How does a binder get a grip on a surface made almost entirely of loops? This site mixed greasy side chains with polar groups and exposed backbone, so a partner had to cover the former without stranding the latter away from water. The target was the C-terminal domain of an IclR family transcriptional regulator from Treponema, and the binder was a nanobody.

Target sequence: MSDKDEKYNVKIVSRSLAIFDMAAGQEDPFTVQDVMKALQINVNMAYRLLTTMTSAGYLIKNETAGTYTVSLKVLKLFNRALSSIDIRKFALPYMEMLAHRFPEANINLAVLYDGEIVQTDRIDGQVIIKTYFTPGKKVPFNASALGKVLVSELYPEELERIIDKSGGLKEFTVHTITDYAVLQRELQKIREQGYAIDREELILNDNCNAAPIRDSSGKIVAAVSMSAFENYITKEQMDANIYMICETARQISSCLGYMA

Starting nanobody: EVQLQASGGGFVQPGGSLRLSCAASGATFDDSVFGWFRQAPGKEREFVSAIIWGDPTFHYYADSVKGRFTISRDNSKNTVYLQMNSLRAEDTATYYCAWQDLGGNSFSPLYWGQGTQVTVSS

Computed backbone of the complex, before any changes:
């Protein structure tokens, strides 16, 4: 470390950050003595730091016990930092593992953005026809496993806005869900089981499994899917492998700090 | 505008054969699915068979017709065929062809042709 780096170090800021480092290492409330020991500082300095951090809303003091805990205010900063991480970096390795297991399947990643289901990434199956789930293509929320996952936990008013924006529950095949009550029941089932299926609902003879990717707050931030035409992977084989997409989604979510 | 015309229906005795044709206009066959469906009176429309135009190995049949029906295509005529052999009374229905475009920036619904009547009776 150069003399210039040390000269620009603001020791009181470094000490305040060190209190957060100390607190991250223990689950119980901490005391001024804990701070004194961890930072090797006197009681006067420890109280000044703790008082300032409590006044700023980053710590909560229990006056009766003389103890401190970290405020939920810090969690908002932490969640913002995690959400700024490009989810695609974490998802791609697991999507590739799934693609190796099912080389004739398309593996897709999608997000809900501005009320629309947007496919962000795809690993193409080793098949001739590769054009129907290209990145940037709008995916119908009522007719796709990806879309049903992404809207499954929306408040009713949010879901209604998406329906209005899309022009209603459009029919794509004879199997598409076009009734609102049926859709609500399907979404409830998805919330309970942790995955969605699409059996020819969007494309004739095409079947999909999808599962939610969650961030550290437990919110669905993306969905991952596998899809294939019936001739390559049958409905029965897709049903038998639902656990694979669920495990893929769980692994990606774990990278984002989700603790089930 | 996409238009699909199914033809080749008629009366046939049990055990007989018919060949249905579906001629398309306004449709591109690249990156598309063609399907045959049928509907008997008082019943729901049911799937019979499908092909993907760009994949010569893709063909799929409902269990009820597997081994008896064969789907095929003729690129020079923009036509899909359904060869129906060993016909049974339960194959009596109006047969429809359908087409779904898989290309573009958004998904398209199935387009339906007018049906052709197949009647299997002694």
């Amino acid at each position: 470390m150069s003399d210039k780096d040390e000269k620009y170090n603001v020791k009181i800021v470094s000490r305040s950050l060190a209190i957060f480092d100390m607190a991250a290492g223990q689950e119980d409330p901490f005391t001024v003595q804990d701070v004194m020991k961890a930072l090797q500082i006197n009681v006067n300095m420890a109280y000044r730091l703790l008082t300032t951090m409590t006044s700023a809303g980053y710590l909560i003091k229990n006056e009766t016990a003389g103890t401190y805990t970290v405020s939920l205010k810090v969690l908002k900063l932490f969640n913002r930092a995690l959400s700024s991480i490009d989810i695609r970096k974490f998802a791609l390795p697991y999507m590739e593992m799934l693609a190796h297991r099912f080389p004739e399947a398309n593996i897709n990643l999608a997000v809900l953005y501005d009320g629309e289901i947007v496919q962000t990434d795809r690993i193409d199956g080793q098949v001739i026809i590769k054009t129907y789930f290209t990145p940037g293509k709008k995916v119908p929320f009522n007719a796709s496993a990806l879309g049903k996952v992404l809207v499954s936990e929306l408040y009713p008013e949010e879901l209604e806005r998406i329906i209005d924006k899309s022009g209603g529950l459009k029919e794509f095949t004879v199997h598409t869900i076009t009734d609102y009550a049926v859709l609500q029941r399907e979404l409830q089932k998805i919330r309970e089981q942790g995955y969605a299926i699409d059996r020819e609902e969007l494309i004739l003879n095409d079947n999909c499994n999808a599962a939610p990717i969650r961030d550290s707050s437990g919110k669905i931030v993306a969905a991952v899917s596998m899809s294939a035409f019936e001739n390559y992977i049958t409905k029965e084989q897709m049903d038998a492998n639902i656990y694979m997409i669920c495990e893929t989604a769980r692994q990606i979510s774990s990278c984002l700090g989700y603790m089930a | 505008e996409v238009q699909l015309q199914a033809s080749g229906g008629g009366f046939v005795q049990p055990g007989g054969s018919l060949r249905l044709s579906c001629a398309a206009s306004g449709a591109t066959f690249d990156d598309s699915v063609f399907g045959w469906f049928r509907q008997a009176p008082g019943k729901e429309r049911e799937f019979v068979s499908a092909i993907i135009w760009g994949d010569p190995t893709f063909h799929y049949y409902a269990d009820s017709v597997k081994g008896r029906f064969t789907i095929s295509r003729d690129n020079s005529k923009n036509t899909v065929y359904l060869q129906m052999n060993s016909l049974r009374a339960e194959d009596t229905a109006t047969y429809y062809c359908a087409w779904q475009d898989l290309g573009g920036n958004s998904f398209s619904p199935l387009y339906w042709g007018q049906g052709t009547q197949v009647t299997v009776s002694s």

Residues are numbered sequentially along each chain, not by an antibody scheme. Every structure and every shift in binding described here was computed, not measured. Each trial was compared with the working design, the best one up to that point.

## Trial 1: D55Y

The binder's Asp55, in CDR2, lay against the target's Ile128 and Ile129 and hydrogen-bonded to its Tyr232. D55Y was predicted to hinder binding. The variant could not be placed reliably, so excess bulk was only a possible explanation.

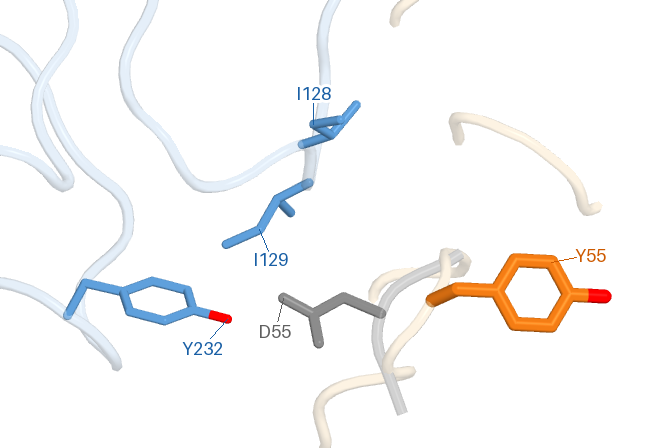
D55Y beside Ile128, Ile129 and Tyr232, with the old side chain gray, the new one orange and target residues blue. Only one of the repeated predictions is pictured each time, with dashes for its possible hydrogen bonds; the text follows the consensus of the predictions, so the two can differ.

## Trial 2: F107L

Phe107, in CDR3, nestled among the target's Tyr132, Phe133, Lys137, Val139, Pro140, Phe172, Leu202 and Ile203. The computed call on F107L was worse. No dependable complex emerged; perhaps leucine could not reproduce the ring's broad contact.

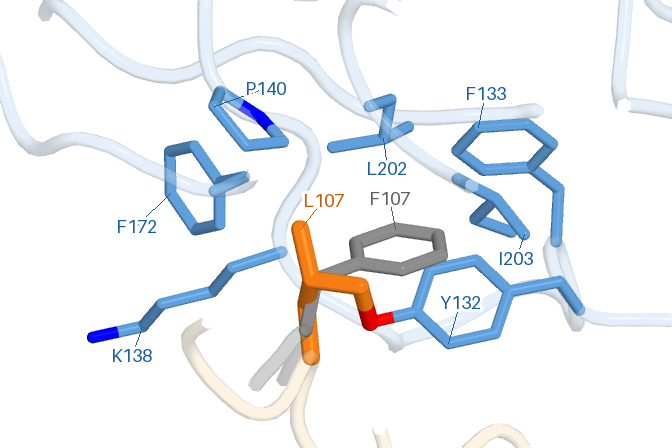
F107L among target residues including Tyr132, Phe172 and Leu202.

## Trial 3: F107M

F107M swapped the same ring, in its largely hydrophobic pocket, for a flexible chain. Predicted binding decreased. The binding geometry was again uncertain, and greasiness alone did not seem enough here.

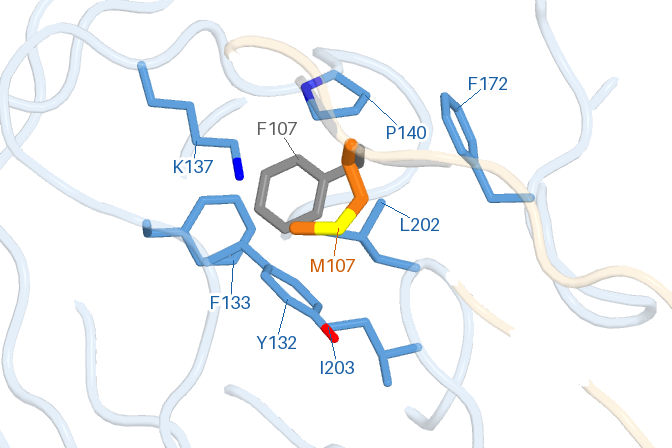
F107M with the target's Tyr132, Phe133, Phe172 and Ile203.

## Trial 4: Q100F

Gln100, in CDR3, hydrogen-bonded to the backbone of the target's Leu202 and Leu204. With Q100F, the modelled verdict worsened. No trustworthy arrangement was found, but a phenyl ring cannot make those bonds and may have left the backbone unsatisfied.

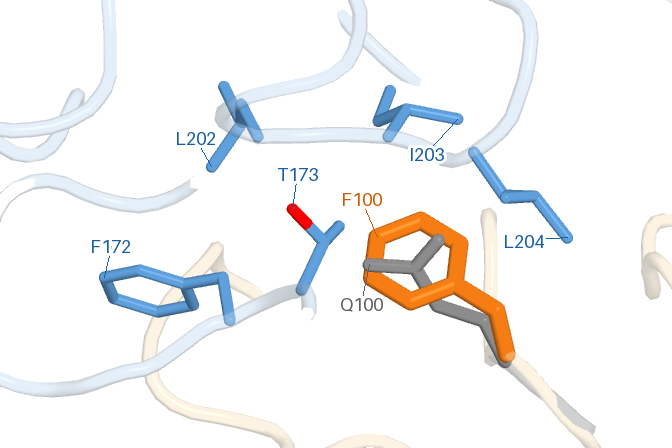
Q100F laid onto the earlier design's pose, near the target's Leu202, Ile203 and Leu204.

## Trial 5: P109L

Pro109, in CDR3, only grazed the target's Glu171 and Phe172. P109L was expected to hamper binding. Its position on the target was unresolved. Since proline restricts the backbone, the original residue may have mattered for loop shape.

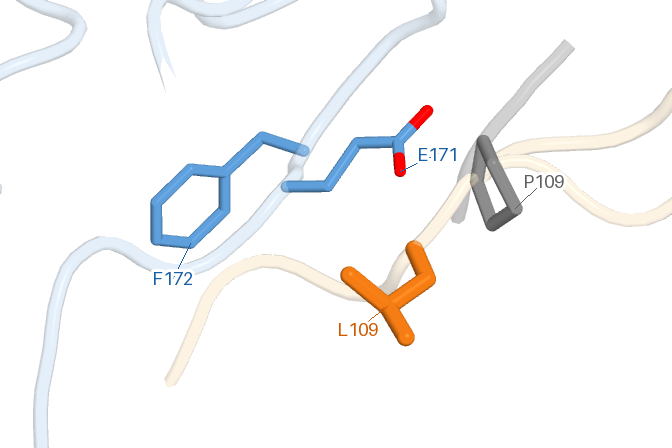
P109L next to the target's Glu171 and Phe172.

## Trial 6: F58L and F107P

Two rings were replaced together: Phe58 in CDR2, which rested on the target's Asn205, Phe229 and Asn231, and Phe107 in its pocket. The predicted call was better, and both replacements entered the working design.

Leu58 met the target's Ile129, Asn231 and Tyr232, while Pro107 kept only Tyr132, Leu202 and Ile203. The binder's His59 gained a backbone hydrogen bond to the target's Asn231, though the bonds from Asp55 to Tyr232 and Leu102 to Lys137 disappeared. Proline might have shaped CDR3 in a way leucine and methionine could not, but neither replacement could be credited alone.

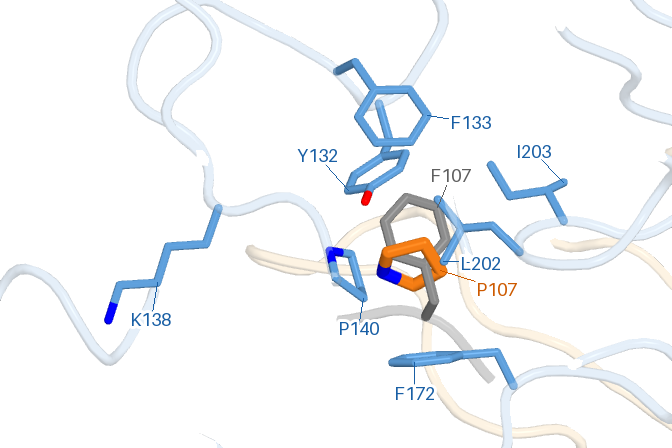
F107P with the target's Tyr132, Leu202 and Ile203.

## Trial 7: S106G

Ser106, in CDR3, brushed the target's Tyr132 and Lys138. S106G increased predicted binding and was kept. Gly106 merely skimmed Tyr132, while the binder's Pro109 settled against the target's Phe172 and Leu58 lost Ile129. Glycine may have allowed an easier turn before the new proline.

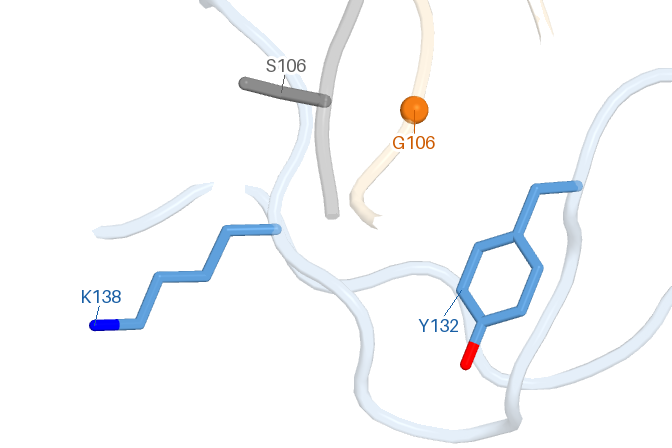
S106G near the target's Tyr132 and Lys138.

## Trial 8: V33I

Val33, in CDR1, leaned on the target's Leu204. With V33I the computed verdict improved, and isoleucine was carried forward. It kept the same partner, its extra carbon plausibly covering that leucine more fully. Elsewhere, the binder's Asn105 reached the target's Glu27, and His59 lost its bond to Asn231.

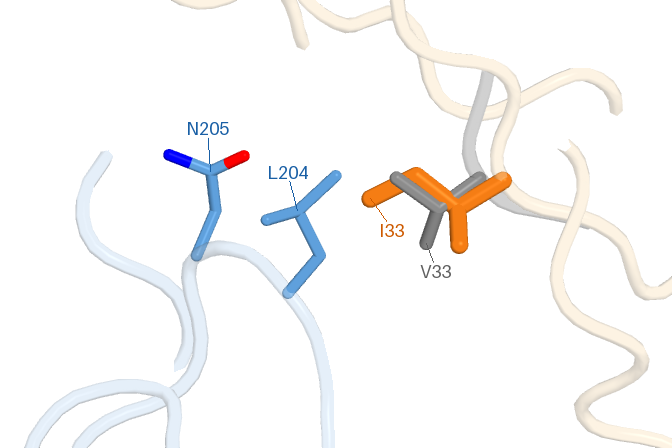
V33I beside the target's Leu204 and Asn205.

## Trial 9: P56G

Pro56, in CDR2, had no lasting contact with the target. P56G was predicted to weaken binding. Glycine made none either, but the binder's Phe37, Asp55 and Gly106 lost their links to the target's Val174, Ile129 and Lys137, respectively. With these neighbors, the loop may have needed proline's stiffness.

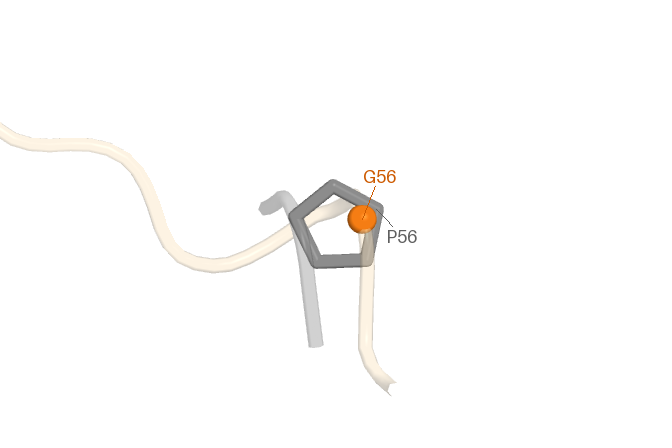
P56G, with no target residue close enough to be drawn.

## Trial 10: L110I

Leu110, in CDR3, made a backbone-to-backbone hydrogen bond with the target's Phe172 and lay against its Thr173. The modelled call on L110I was far worse. No reliable complex was obtained. Isoleucine branches right beside the backbone, which may have suited this close approach poorly.

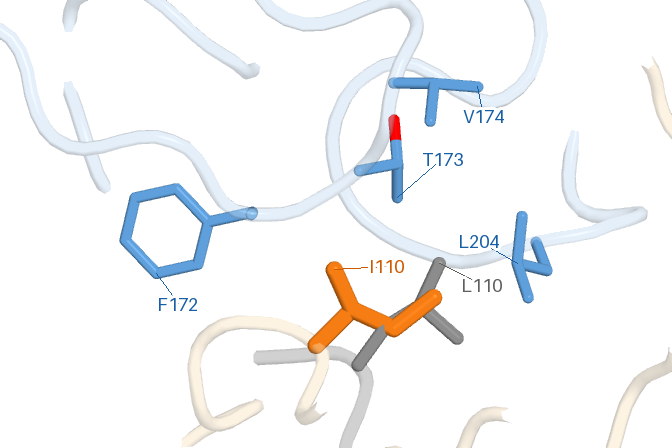
L110I with the target's Phe172, Thr173, Val174 and Leu204.

## Trial 11: L58S

The binder's Leu58 now rested on the target's Asn231 and Tyr232. L58S left predicted binding about unchanged and was not adopted. Serine only grazed these two and Ile129. The binder's Asp55 regained Ile128 and its bond to Tyr232, perhaps compensating, while Asn105 lost Glu27.

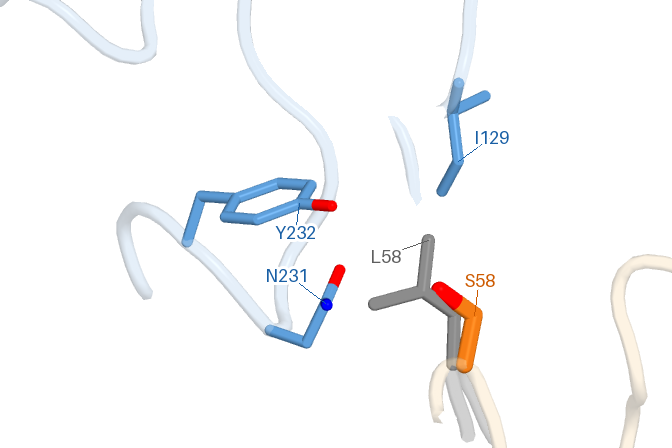
L58S near the target's Ile129, Asn231 and Tyr232.

## Trial 12: I52Y, S108A and L110I

Ile52, in CDR2, touched the target's Ile129 and Phe229; Ser108, in CDR3, brushed its Phe172; and Leu110 held Phe172 and Thr173. With all three replaced, the computed verdict worsened sharply.

Tyr52 kept only Ile129, Ala108 still brushed Phe172, and Ile110 retained the backbone bond while touching Phe172, Thr173 and Leu204. The binder's Tyr60 lost the target's Asn231, and Asn105 lost Glu27. L110I was a suspect, having fared badly alone, though its contacts here did not explain the drop.

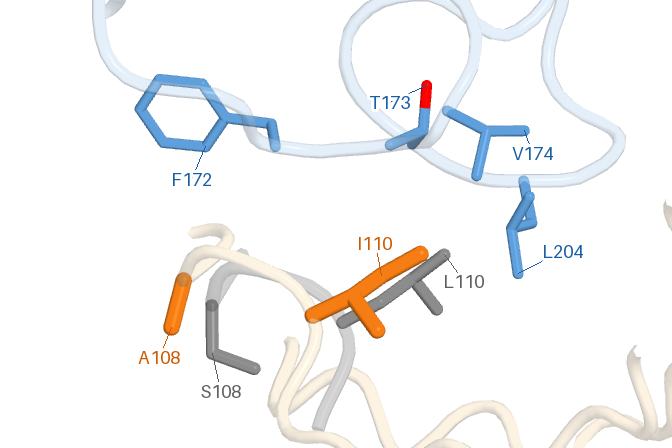
L110I and S108A with the target's Phe172, Thr173, Val174 and Leu204.

## Trial 13: W53L, D55M and P56G

In CDR2, Trp53 and Pro56 had no steady partners, while Asp55 lay against the target's Ile129. Together, W53L, D55M and P56G were predicted to help binding, and all three were kept.

Met55 formed a backbone-to-backbone hydrogen bond with the target's Ile128. Leu53 grazed Ile129, and Gly56 grazed both isoleucines. The binder's His59 recovered its bond to Asn231, while Ile52 lost Ile129. P56G had been unfavorable alone, so its flexibility may have paid only alongside new neighbors, such as an uncharged residue facing this greasy patch.

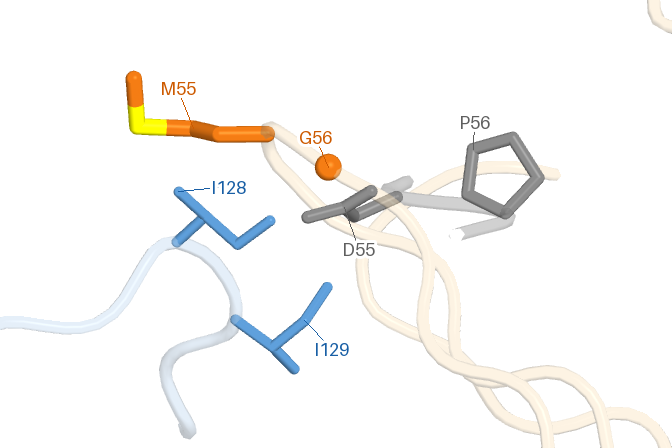
D55M and P56G near the target's Ile128 and Ile129, with the old binder laid onto the new pose.

## Trial 14: L58I

The binder's Leu58 contacted the target's Ile129, Asn231 and Tyr232. The predicted call on L58I was worse. Isoleucine kept all three partners, but neighboring His59 lost its backbone bond to Asn231. Since even serine had been tolerated earlier, branching near the backbone seemed a likelier problem than lost packing.

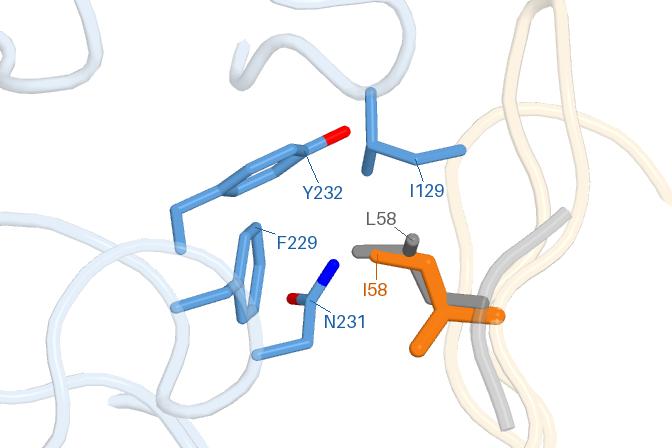
L58I among the target's Ile129, Phe229, Asn231 and Tyr232.

## Trial 15: M55G and P109L

The binder's Met55 held the backbone bond to the target's Ile128, and Pro109 sat against its Phe172. Under M55G and P109L, computed binding fell steeply. The variant found no convincing placement. Both loops may have loosened, and P109L had already been unfavorable alone.

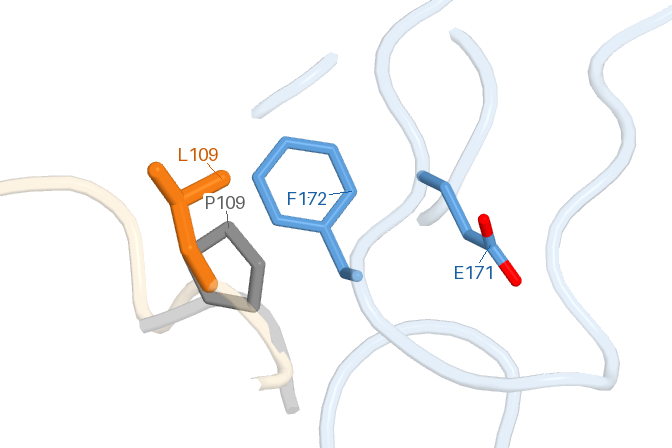
P109L beside the target's Glu171 and Phe172.

## Trial 16: M55G and P109N

The same binder residues, facing the target's Ile128 and Phe172, became glycine and polar asparagine. The modelled verdict worsened greatly, again without a dependable complex. Polarity at 109 offered no rescue, although the shared M55G could have driven both results.

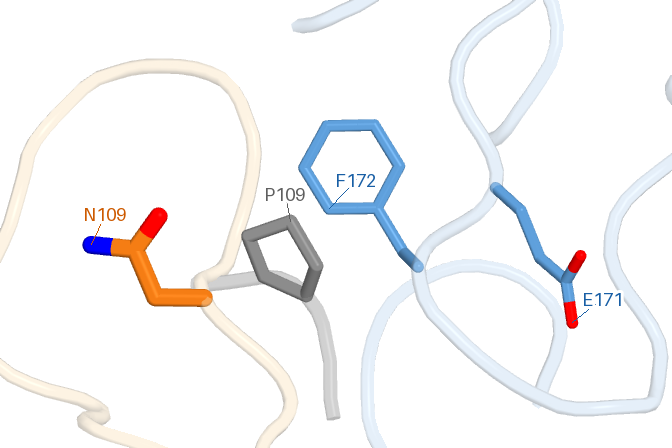
P109N laid onto the earlier design's pose, near the target's Glu171 and Phe172.

## Trial 17: I52L

The binder's Ile52 now touched only the target's Phe229. I52L was predicted to strengthen binding and was kept. Leucine reached both Ile129 and Phe229. The binder's Ile33 also gained Phe229, and Met55 and Leu58 closed on the target's Ile128, though Phe37 lost Val174. Moving the branch outward probably let this hydrophobic cluster fit more snugly.

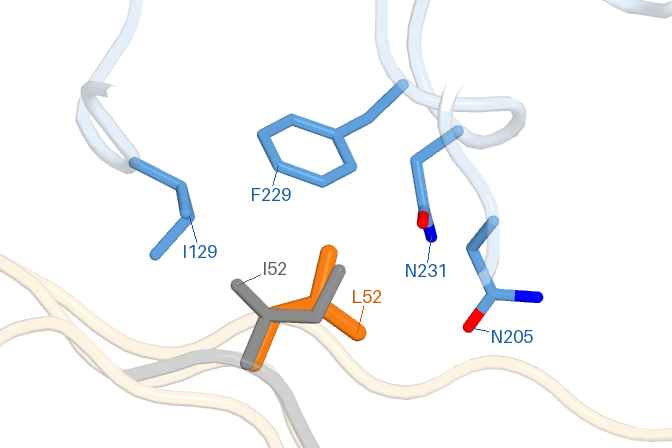
I52L with the target's Ile129, Asn205, Phe229 and Asn231.

## What this target wanted

The best design carried V33I, I52L, W53L, D55M, P56G, F58L, S106G and F107P. It was predicted to bind far better than the start, with a confidently modelled interface.

Final nanobody: EVQLQASGGGFVQPGGSLRLSCAASGATFDDSIFGWFRQAPGKEREFVSAILLGMGTLHYYADSVKGRFTISRDNSKNTVYLQMNSLRAEDTATYYCAWQDLGGNGPSPLYWGQGTQVTVSS

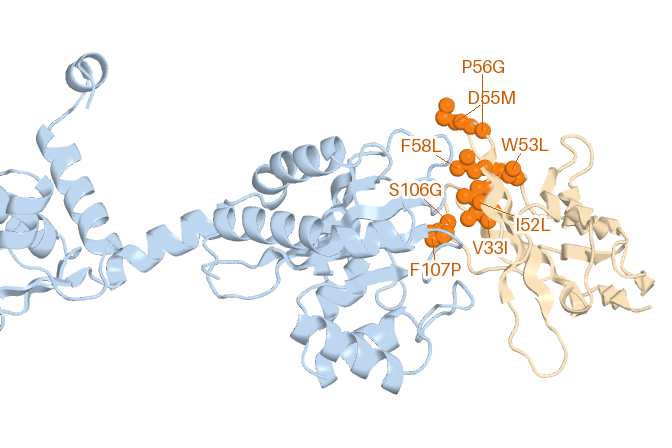
The whole final complex, with the target pale blue, the binder pale orange and side chains that differ from the start as orange spheres.

The predictions favored aliphatic side chains at binder positions 33, 52, 55 and 58, covering the target's Ile128, Ile129, Leu204 and Phe229, although 58 also tolerated serine. The framework's Phe37, Phe47 and Trp112, never varied, added cover over the target's Leu204 and Val174.

In CDR3, they favored Gln100 for bonding to the target's backbone at Leu202 and Leu204, glycine at 106, and proline at 109 and leucine at 110 beside the target's Phe172. Proline at 107, against the target's Leu202 and Ile203, came only as part of a pair. Backbone hydrogen bonds from binder residues 55, 59, 102, 106 and 110 completed the interface.

The predictions argued against aromatic replacements at 55 and 100, leucine or methionine at 107, isoleucine at 58 or 110, and giving up Pro109. They favored glycine at 56 only when its neighbors changed with it.